# Fitting a minibinder around an exposed methionine

A methionine sits just past a short helix on the DUF192 domain-containing protein from Paracoccus, offering its flexible, greasy side chain to a partner. It lies at the heart of the site addressed here by an 85-residue minibinder. All structures and outcomes below were computed, and none was measured in an experiment.

Target sequence: MVEVSVEIADTPETRAQGLMFRRELQRGKGMLFIYETPQPVSFWMRNTLIPLDMIFIDARGEVRHVHTMARPLDETSIPGAAPGDVAPERLMVLEVPGGDAARLGIRPGMALSHPRLPQEAALSPCD

Starting binder: DDDGGATVEEDKDGNFVAILDDKHSAKAVPNDDDEDDDDEEKDVEYTVTLTKKKGDDVKEVELTKTLPRKLMRDYLEDLLINYAQ

A model of the two together, with the target as the first chain:
């Protein structure tokens, strides 16, 4: 079991702010972006000063894509779905310090348990 | 990053006003105006008000952000671009 302590970005405003200009993010901590409905997403590191791993999670809580070591200040768009993914919609995105996805063993196919997932569809429901 | 980058103006009091389009704007007001500032890289806490118009509805939301004054233009532009997405 892997636990990450998160700040929540669940409004358009908090998602827009994200982790811009943060100077540090401790290992085992992150920001969980939550969307109102599943949708394709993309992220960038513009004005982001620390390296991040990005973990893209669908409405069932399945990790569908992991982008590791996004470089600070990189303006390249990072899609939330690998090429050819026929189900590119994401409900949540977890950002953690660069290298933490590997350190914690987070990889595609793992299931998130979180109360903000629709529990009827969740692969790993809360109890 | 397109044709529609935000315009950002700073006034004499250190406030910033950013306008992306007719529906999205932001204003940043410094919370502590103790500006004995020989250090433009000093962190300043701002209250940032985001405004979104949808039809006749106007929504305003306040955020707090601490960063050097010199970075506020970049921050507000990207905030509005991300917010309008």
């Amino acid at each position: 079991m892997v636990e990450v302590s998160v700040e929540i970005a669940d409004t358009p405003e908090t998602r827009a702010q994200g982790l811009m200009f943060r100077r540090e993010l401790q290992r085992g901590k992150g920001m969980l972006f939550i969307y109102e409905t599943p949708q394709p997403v993309s992220f960038w590191m513009r004005n982001t000063l620390i390296p991040l791993d990005m973990i893209f999670i669908d409405a069932r809580g399945e990790v569908r894509h992991v982008h590791t070591m996004a470089r600070p200040l990189d303006e390249t768009s990072i899609p939330g779905a690998a090429p050819g993914d026929v189900a590119p919609e994401r409900l949540m995105v977890l950002e953690v310090p660069g290298g933490d996805a590997a350190r914690l063993g987070i990889r595609p196919g793992m299931a998130l348990s979180h109360p903000r997932l629709p529990q009827e569809a969740a692969l790993s429901p809360c109890d | 990053d397109d044709d529609g980058g935000a315009t950002v103006e700073e006034d004499k009091d250190g406030n910033f006003v950013a306008i992306l389009d007719d529906k999205h704007s932001a204003k940043a007001v410094p919370n502590d105006d103790d500006e004995d500032d020989d250090d433009e890289e000093k962190d300043v806490e701002y209250t940032v008000t985001l405004t979104k118009k949808k039809g006749d509805d106007v929504k305003e939301v306040e955020l707090t952000k601490t960063l050097p004054r010199k970075l506020m233009r970049d921050y507000l532009e990207d905030l509005l671009i991300n917010y309008a997405q």

That methionine is the target's Met20. Before it runs the helix bearing Pro12, Glu13, Thr14, Ala16 and Gln17. After it come the loop residues Phe21, Arg22 and Arg23, while another loop supplies Trp44, Arg46 and Asn47. The binder met this surface mainly with a strand, carrying positions 61 to 67, and a helix, carrying positions 71 to 83. Each trial mutated the best design so far, called the incumbent, and was compared with it.

## The strand facing Met20 and Glu13

In trial 1, the predicted effect of Lys65→Tyr on binding was unfavorable. The binder's lysine had donated a hydrogen bond to the backbone of the target's Met20, despite lying near the similarly charged Arg22. Tyrosine removed that repulsion but put a rigid ring in place of a flexible chain, and the variant could not be placed reliably on the target. Lys65 stayed.

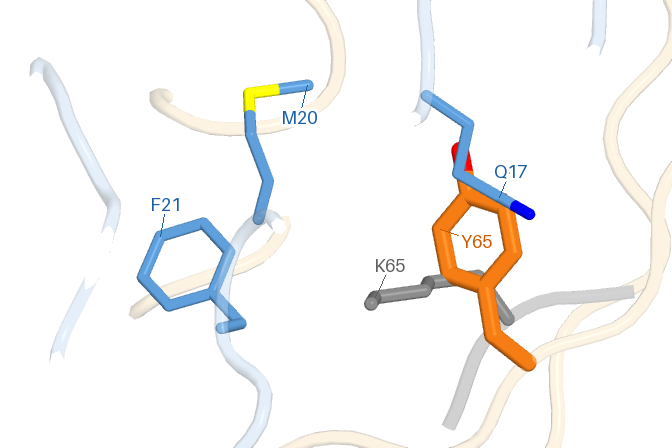
Lys65→Tyr overlaid on the earlier pose near Gln17, Met20 and Phe21, with the old side chain in gray, the new one in orange and target residues in blue. In every panel, a dashed line is a polar contact in that particular model; a bond that most other predictions lack is treated as absent in the text.

Trial 2 introduced Asp1→Gly and Val61→Ala together, and predicted binding became much tighter. Position 1, in a loop, had no lasting contact with the target in either form. On the strand, alanine rested against the target's Glu13 as valine had. Elsewhere, the binder's Asn82 gained a hydrogen bond to Trp44, while its Tyr83 lost one to Glu13. A smaller residue at 61 may have let the binder settle differently, but this trial could not apportion the credit. Both mutations entered the incumbent.

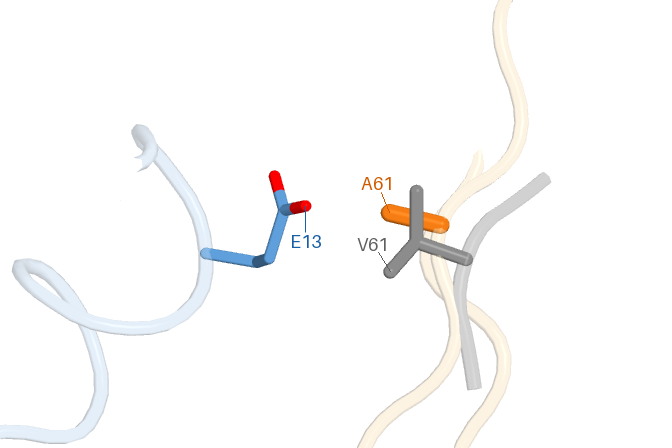
Val61→Ala beside the target's Glu13.

## Around Met20 and Phe21

Trial 3 made Asp78→Pro, which was predicted to be strongly destabilizing for binding. From the binder's helix, the aspartate had lain against the target's Met20 and Arg46, formed a salt bridge with Arg46 and hydrogen-bonded to Asn47. Proline can make neither polar interaction, and it tends to disrupt helices because it lacks a backbone amide hydrogen. Either could explain why no dependable complex emerged.

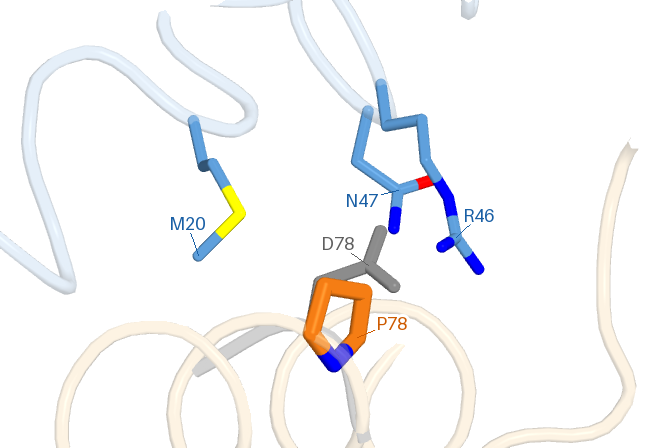
Asp78→Pro overlaid on the earlier pose, with the target's Met20, Arg46 and Asn47.

Taken alone, the Leu67→Met variant of trial 4 was expected to bind far less tightly than the incumbent. The strand's leucine had leaned on the ring of the target's Phe21, and with methionine the binding arrangement became uncertain. Both residues are hydrophobic, so the branched, less flexible shape of leucine probably mattered.

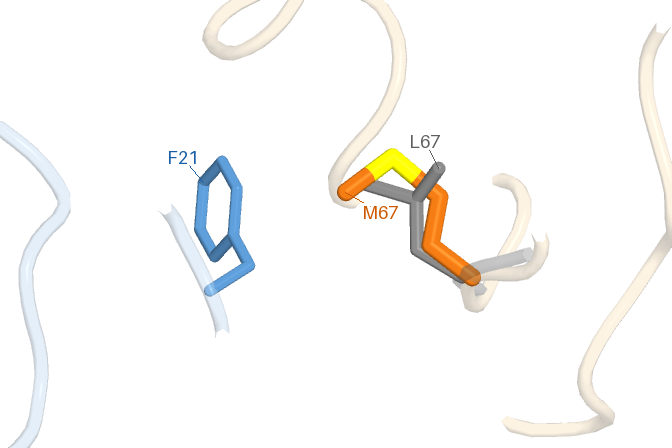
Leu67→Met overlaid on the earlier pose beside the target's Phe21.

For Lys65→Glu, in trial 5, the prediction was far worse than for the incumbent. A negative charge near the target's Arg22 looks attractive on paper. However, glutamate cannot donate the hydrogen bond that lysine gave the Met20 backbone, and it might be repelled by backbone carbonyl oxygens. No convincing pose was found, and the lysine was kept.

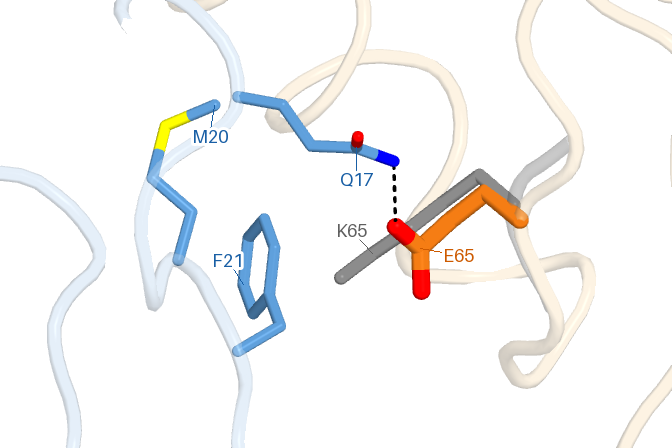
Lys65→Glu near the target's Gln17, Met20 and Phe21.

## From Trp44 to the target's helix

In trial 6, Ile81→Gly had an unfavorable effect on computed binding. In the incumbent, this helical isoleucine rested on the target's Trp44, whereas glycine had no persistent contact. The binder's Tyr83 regained its hydrogen bond to Glu13, but that was not enough to compensate. Losing a nonpolar partner for the indole ring was a likely cost, as was glycine's tendency to loosen a helix.

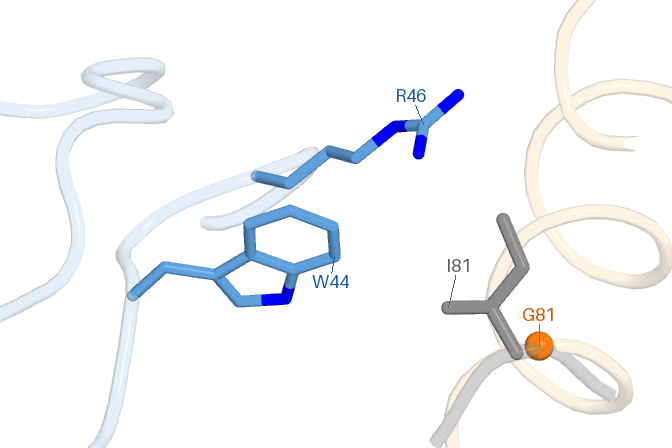
Ile81→Gly with the target's Trp44 and Arg46.

When trial 7 introduced Ala61→Arg and Tyr83→His, the predicted result was much looser binding. The binder's Ala61 had touched the target's Glu13, and its Tyr83 had covered Pro12 and Glu13. Arginine might have paired with the glutamate but needed much more room, while histidine offered a smaller, more polar ring. The variant had no trustworthy pose, and neither mutation could be blamed individually.

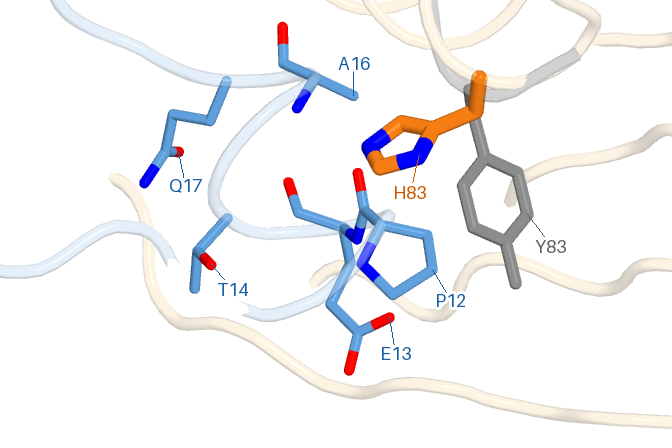
Tyr83→His overlaid on the earlier pose, with the target's Pro12, Glu13, Thr14, Ala16 and Gln17.

The predicted verdict on Leu79→Val, in trial 8, was a severe destabilization of the complex. The binder's leucine had nestled among the target's Ala16, Gln17 and Met20, in the middle of the site. Valine is shorter and less comfortable in a helix, so it plausibly left this space underfilled. Its variant could not be positioned with confidence.

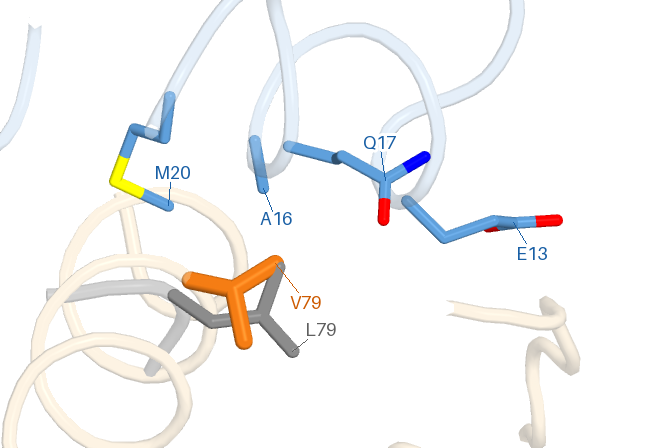
Leu79→Val overlaid on the earlier pose, with the target's Glu13, Ala16, Gln17 and Met20.

On its own, Leu63→Tyr in trial 9 gave a variant expected to bind much more weakly than the incumbent. The strand's leucine had lain along the target's helix, touching Glu13, Thr14 and Gln17. Even polar residues present carbon surfaces that a leucine can cover. Tyrosine may have been too bulky for that fit, and no clear binding mode remained.

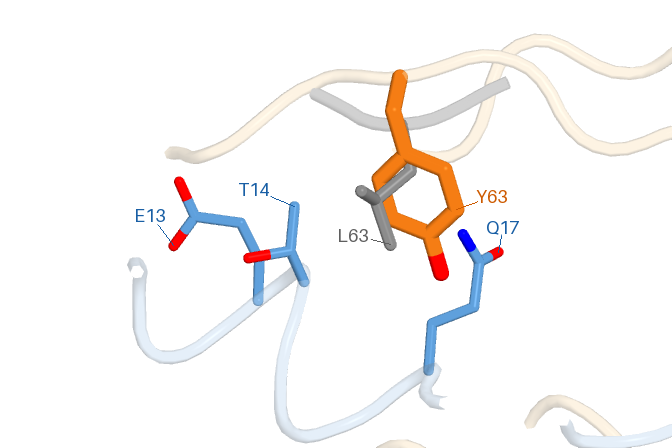
Leu63→Tyr overlaid on the earlier pose, with the target's Glu13, Thr14 and Gln17.

Trial 10 combined Tyr75→Phe with Asp78→Ile, and the pair was predicted to be far worse. The binder's Tyr75 had hydrogen-bonded to the target's Gln17 while pressing against Gln17, Met20 and Phe21. Phenylalanine lacks its hydroxyl, and isoleucine cannot reproduce the polar bonds from Asp78 to Arg46 and Asn47. These losses may explain the absence of a reliable pose, though their separate costs were unknown. The incumbent still carried only the mutations from trial 2.

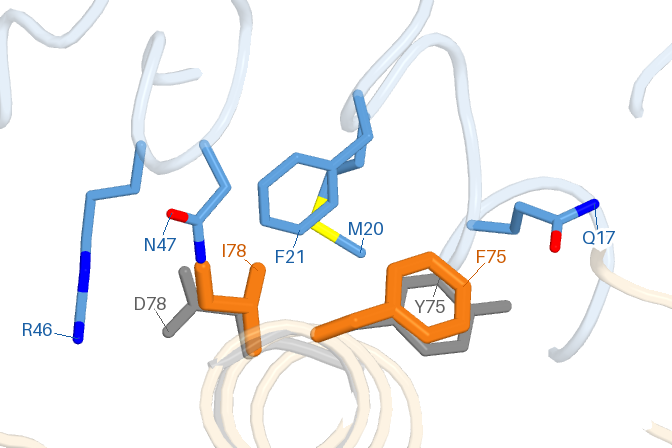
Tyr75→Phe and Asp78→Ile overlaid on the earlier pose, with the target's Gln17, Met20, Phe21, Arg46 and Asn47.

## Along the binder's strands

In trial 11, the predicted effect of Lys52→Glu on binding was favorable. Position 52 lies on another binder strand, and neither residue there kept up any contact with the target. The contacts therefore did not explain the gain, although a charge reversal can act through the binder's own fold or through longer-range electrostatics. Glu52 joined the incumbent.

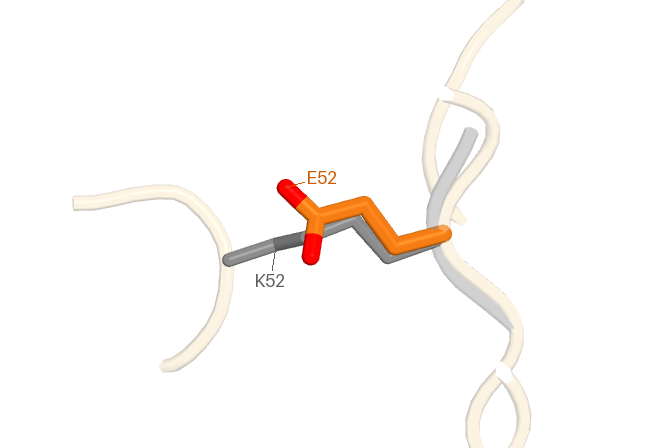
Lys52→Glu, with no target residue near enough to be drawn.

Introducing Lys65→Phe in trial 12 loosened predicted binding greatly. The hydrogen bond to the target's Met20 backbone was no longer possible, and the complex again had no well-defined arrangement. With both phenylalanine and tyrosine faring poorly, the position seemed ill suited to an aromatic ring, even with the target's Phe21 nearby.

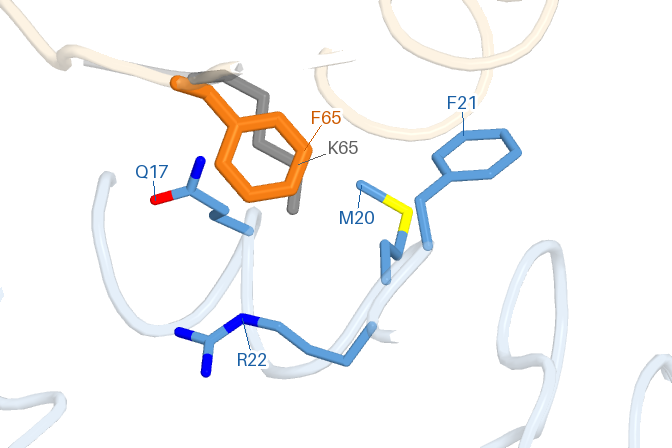
Lys65→Phe near the target's Gln17, Met20, Phe21 and Arg22.

Trial 13 made Ala61→His, judged strongly destabilizing for predicted binding. Histidine kept alanine's contact with the target's Glu13 and even added a hydrogen bond to it. However, the binder's Leu50, on the neighboring strand, lost its hold on that same glutamate. The larger ring may have crowded this corner, costing more than the new bond was worth.

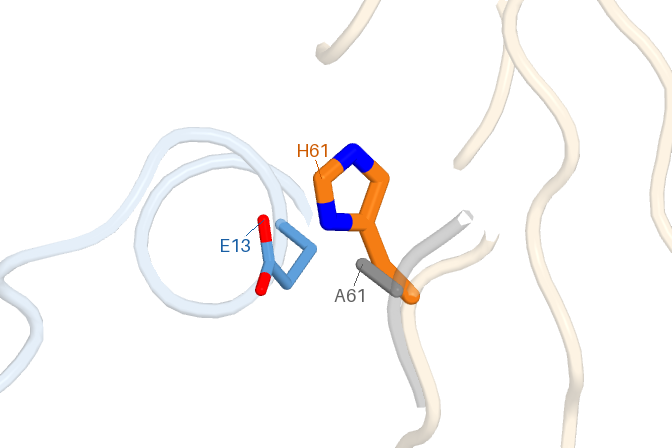
Ala61→His beside the target's Glu13.

By itself, Lys65→Val in trial 14 gave a variant expected to bind about as tightly as the incumbent. Valine gave up the hydrogen bond to the target's Met20 and only grazed Gln17, so that bond was apparently dispensable. Perhaps relief from Arg22's charge and valine's liking for strands offset the loss, without the bulk of a ring or the charge of glutamate. With no gain, Lys65 was retained.

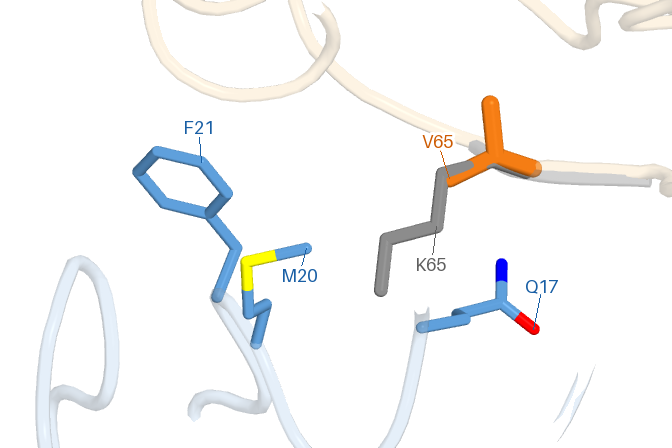
Lys65→Val near the target's Gln17, Met20 and Phe21.

Ala61→Val, in trial 15, was predicted to be worse than the incumbent. Both residues touched the target's Glu13, so the contacts alone did not distinguish them. Because this reversed just one mutation from trial 2, it indicated that alanine contributed to that earlier gain, though not necessarily all of it. Together with the histidine result, it suggested a tight space, and Ala61 stayed.

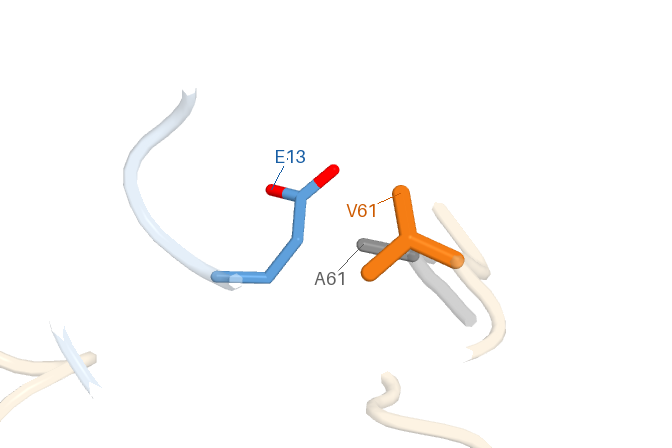
Ala61→Val beside the target's Glu13.

## The helix beside Arg46

In trial 16, Asp78→Thr had a strongly favorable predicted effect on binding. Threonine kept the contacts with the target's Met20 and Arg46 and the hydrogen bond to Asn47. It exchanged the salt bridge to Arg46 for a hydrogen bond and also reached Trp44. Its hydroxyl and methyl groups probably suited this partly polar, partly greasy spot, a combination that neither proline nor isoleucine offered. The variant became the incumbent.

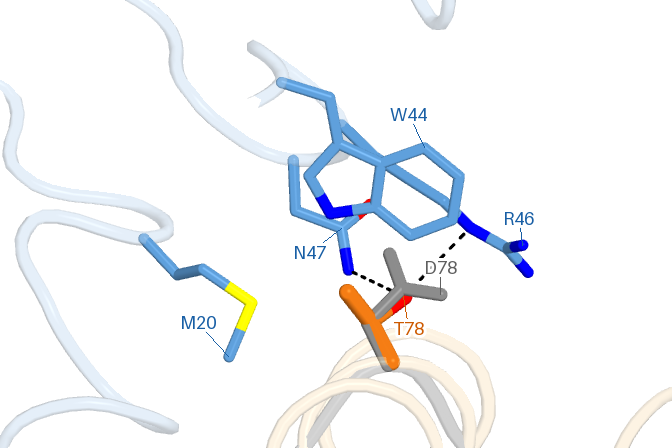
Asp78→Thr with the target's Met20, Trp44, Arg46 and Asn47.

## The whole interface

The best design overall carried Asp1→Gly, Lys52→Glu, Val61→Ala and Asp78→Thr. It was predicted to bind far better than the starting binder, with a confidently modelled interface. In that model, the target's Arg46 had a salt bridge to the binder's Glu77.

Final binder: GDDGGATVEEDKDGNFVAILDDKHSAKAVPNDDDEDDDDEEKDVEYTVTLTEKKGDDVKEAELTKTLPRKLMRDYLETLLINYAQ

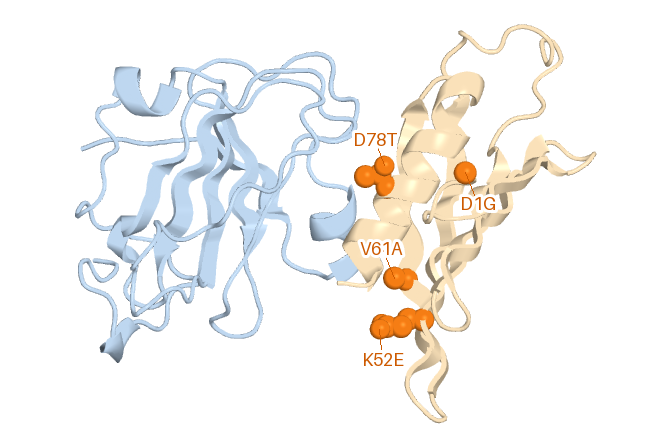
The final complex, with the target in pale blue, the binder in pale orange and side chains that differ from the start as orange spheres.

For this target, the predictions favored closely fitted nonpolar side chains on the binder: Leu63 along the target's helix, Leu67 on Phe21, Leu79 against Ala16, Gln17 and Met20, and Ile81 on Trp44. They favored a very small residue at 61, facing Glu13, and a compact one at 78 that could both cover nonpolar surface and form hydrogen bonds, as threonine did. Position 65 accepted lysine or valine, and glutamate was preferred to lysine at 52, outside the contact surface.

The binder's Tyr75 and Tyr83 also carried the modelled interface, but were changed only alongside other residues. Its Leu50 and Leu71 supplied further packing, and Asp43, Asp74, Glu77 and Asn82 supplied polar links, all untested by mutation. The predictions argued against extra bulk at 61 or 63, aromatic rings or glutamate at 65, methionine at 67, a shorter side chain at 79, and proline or glycine within the binding helix.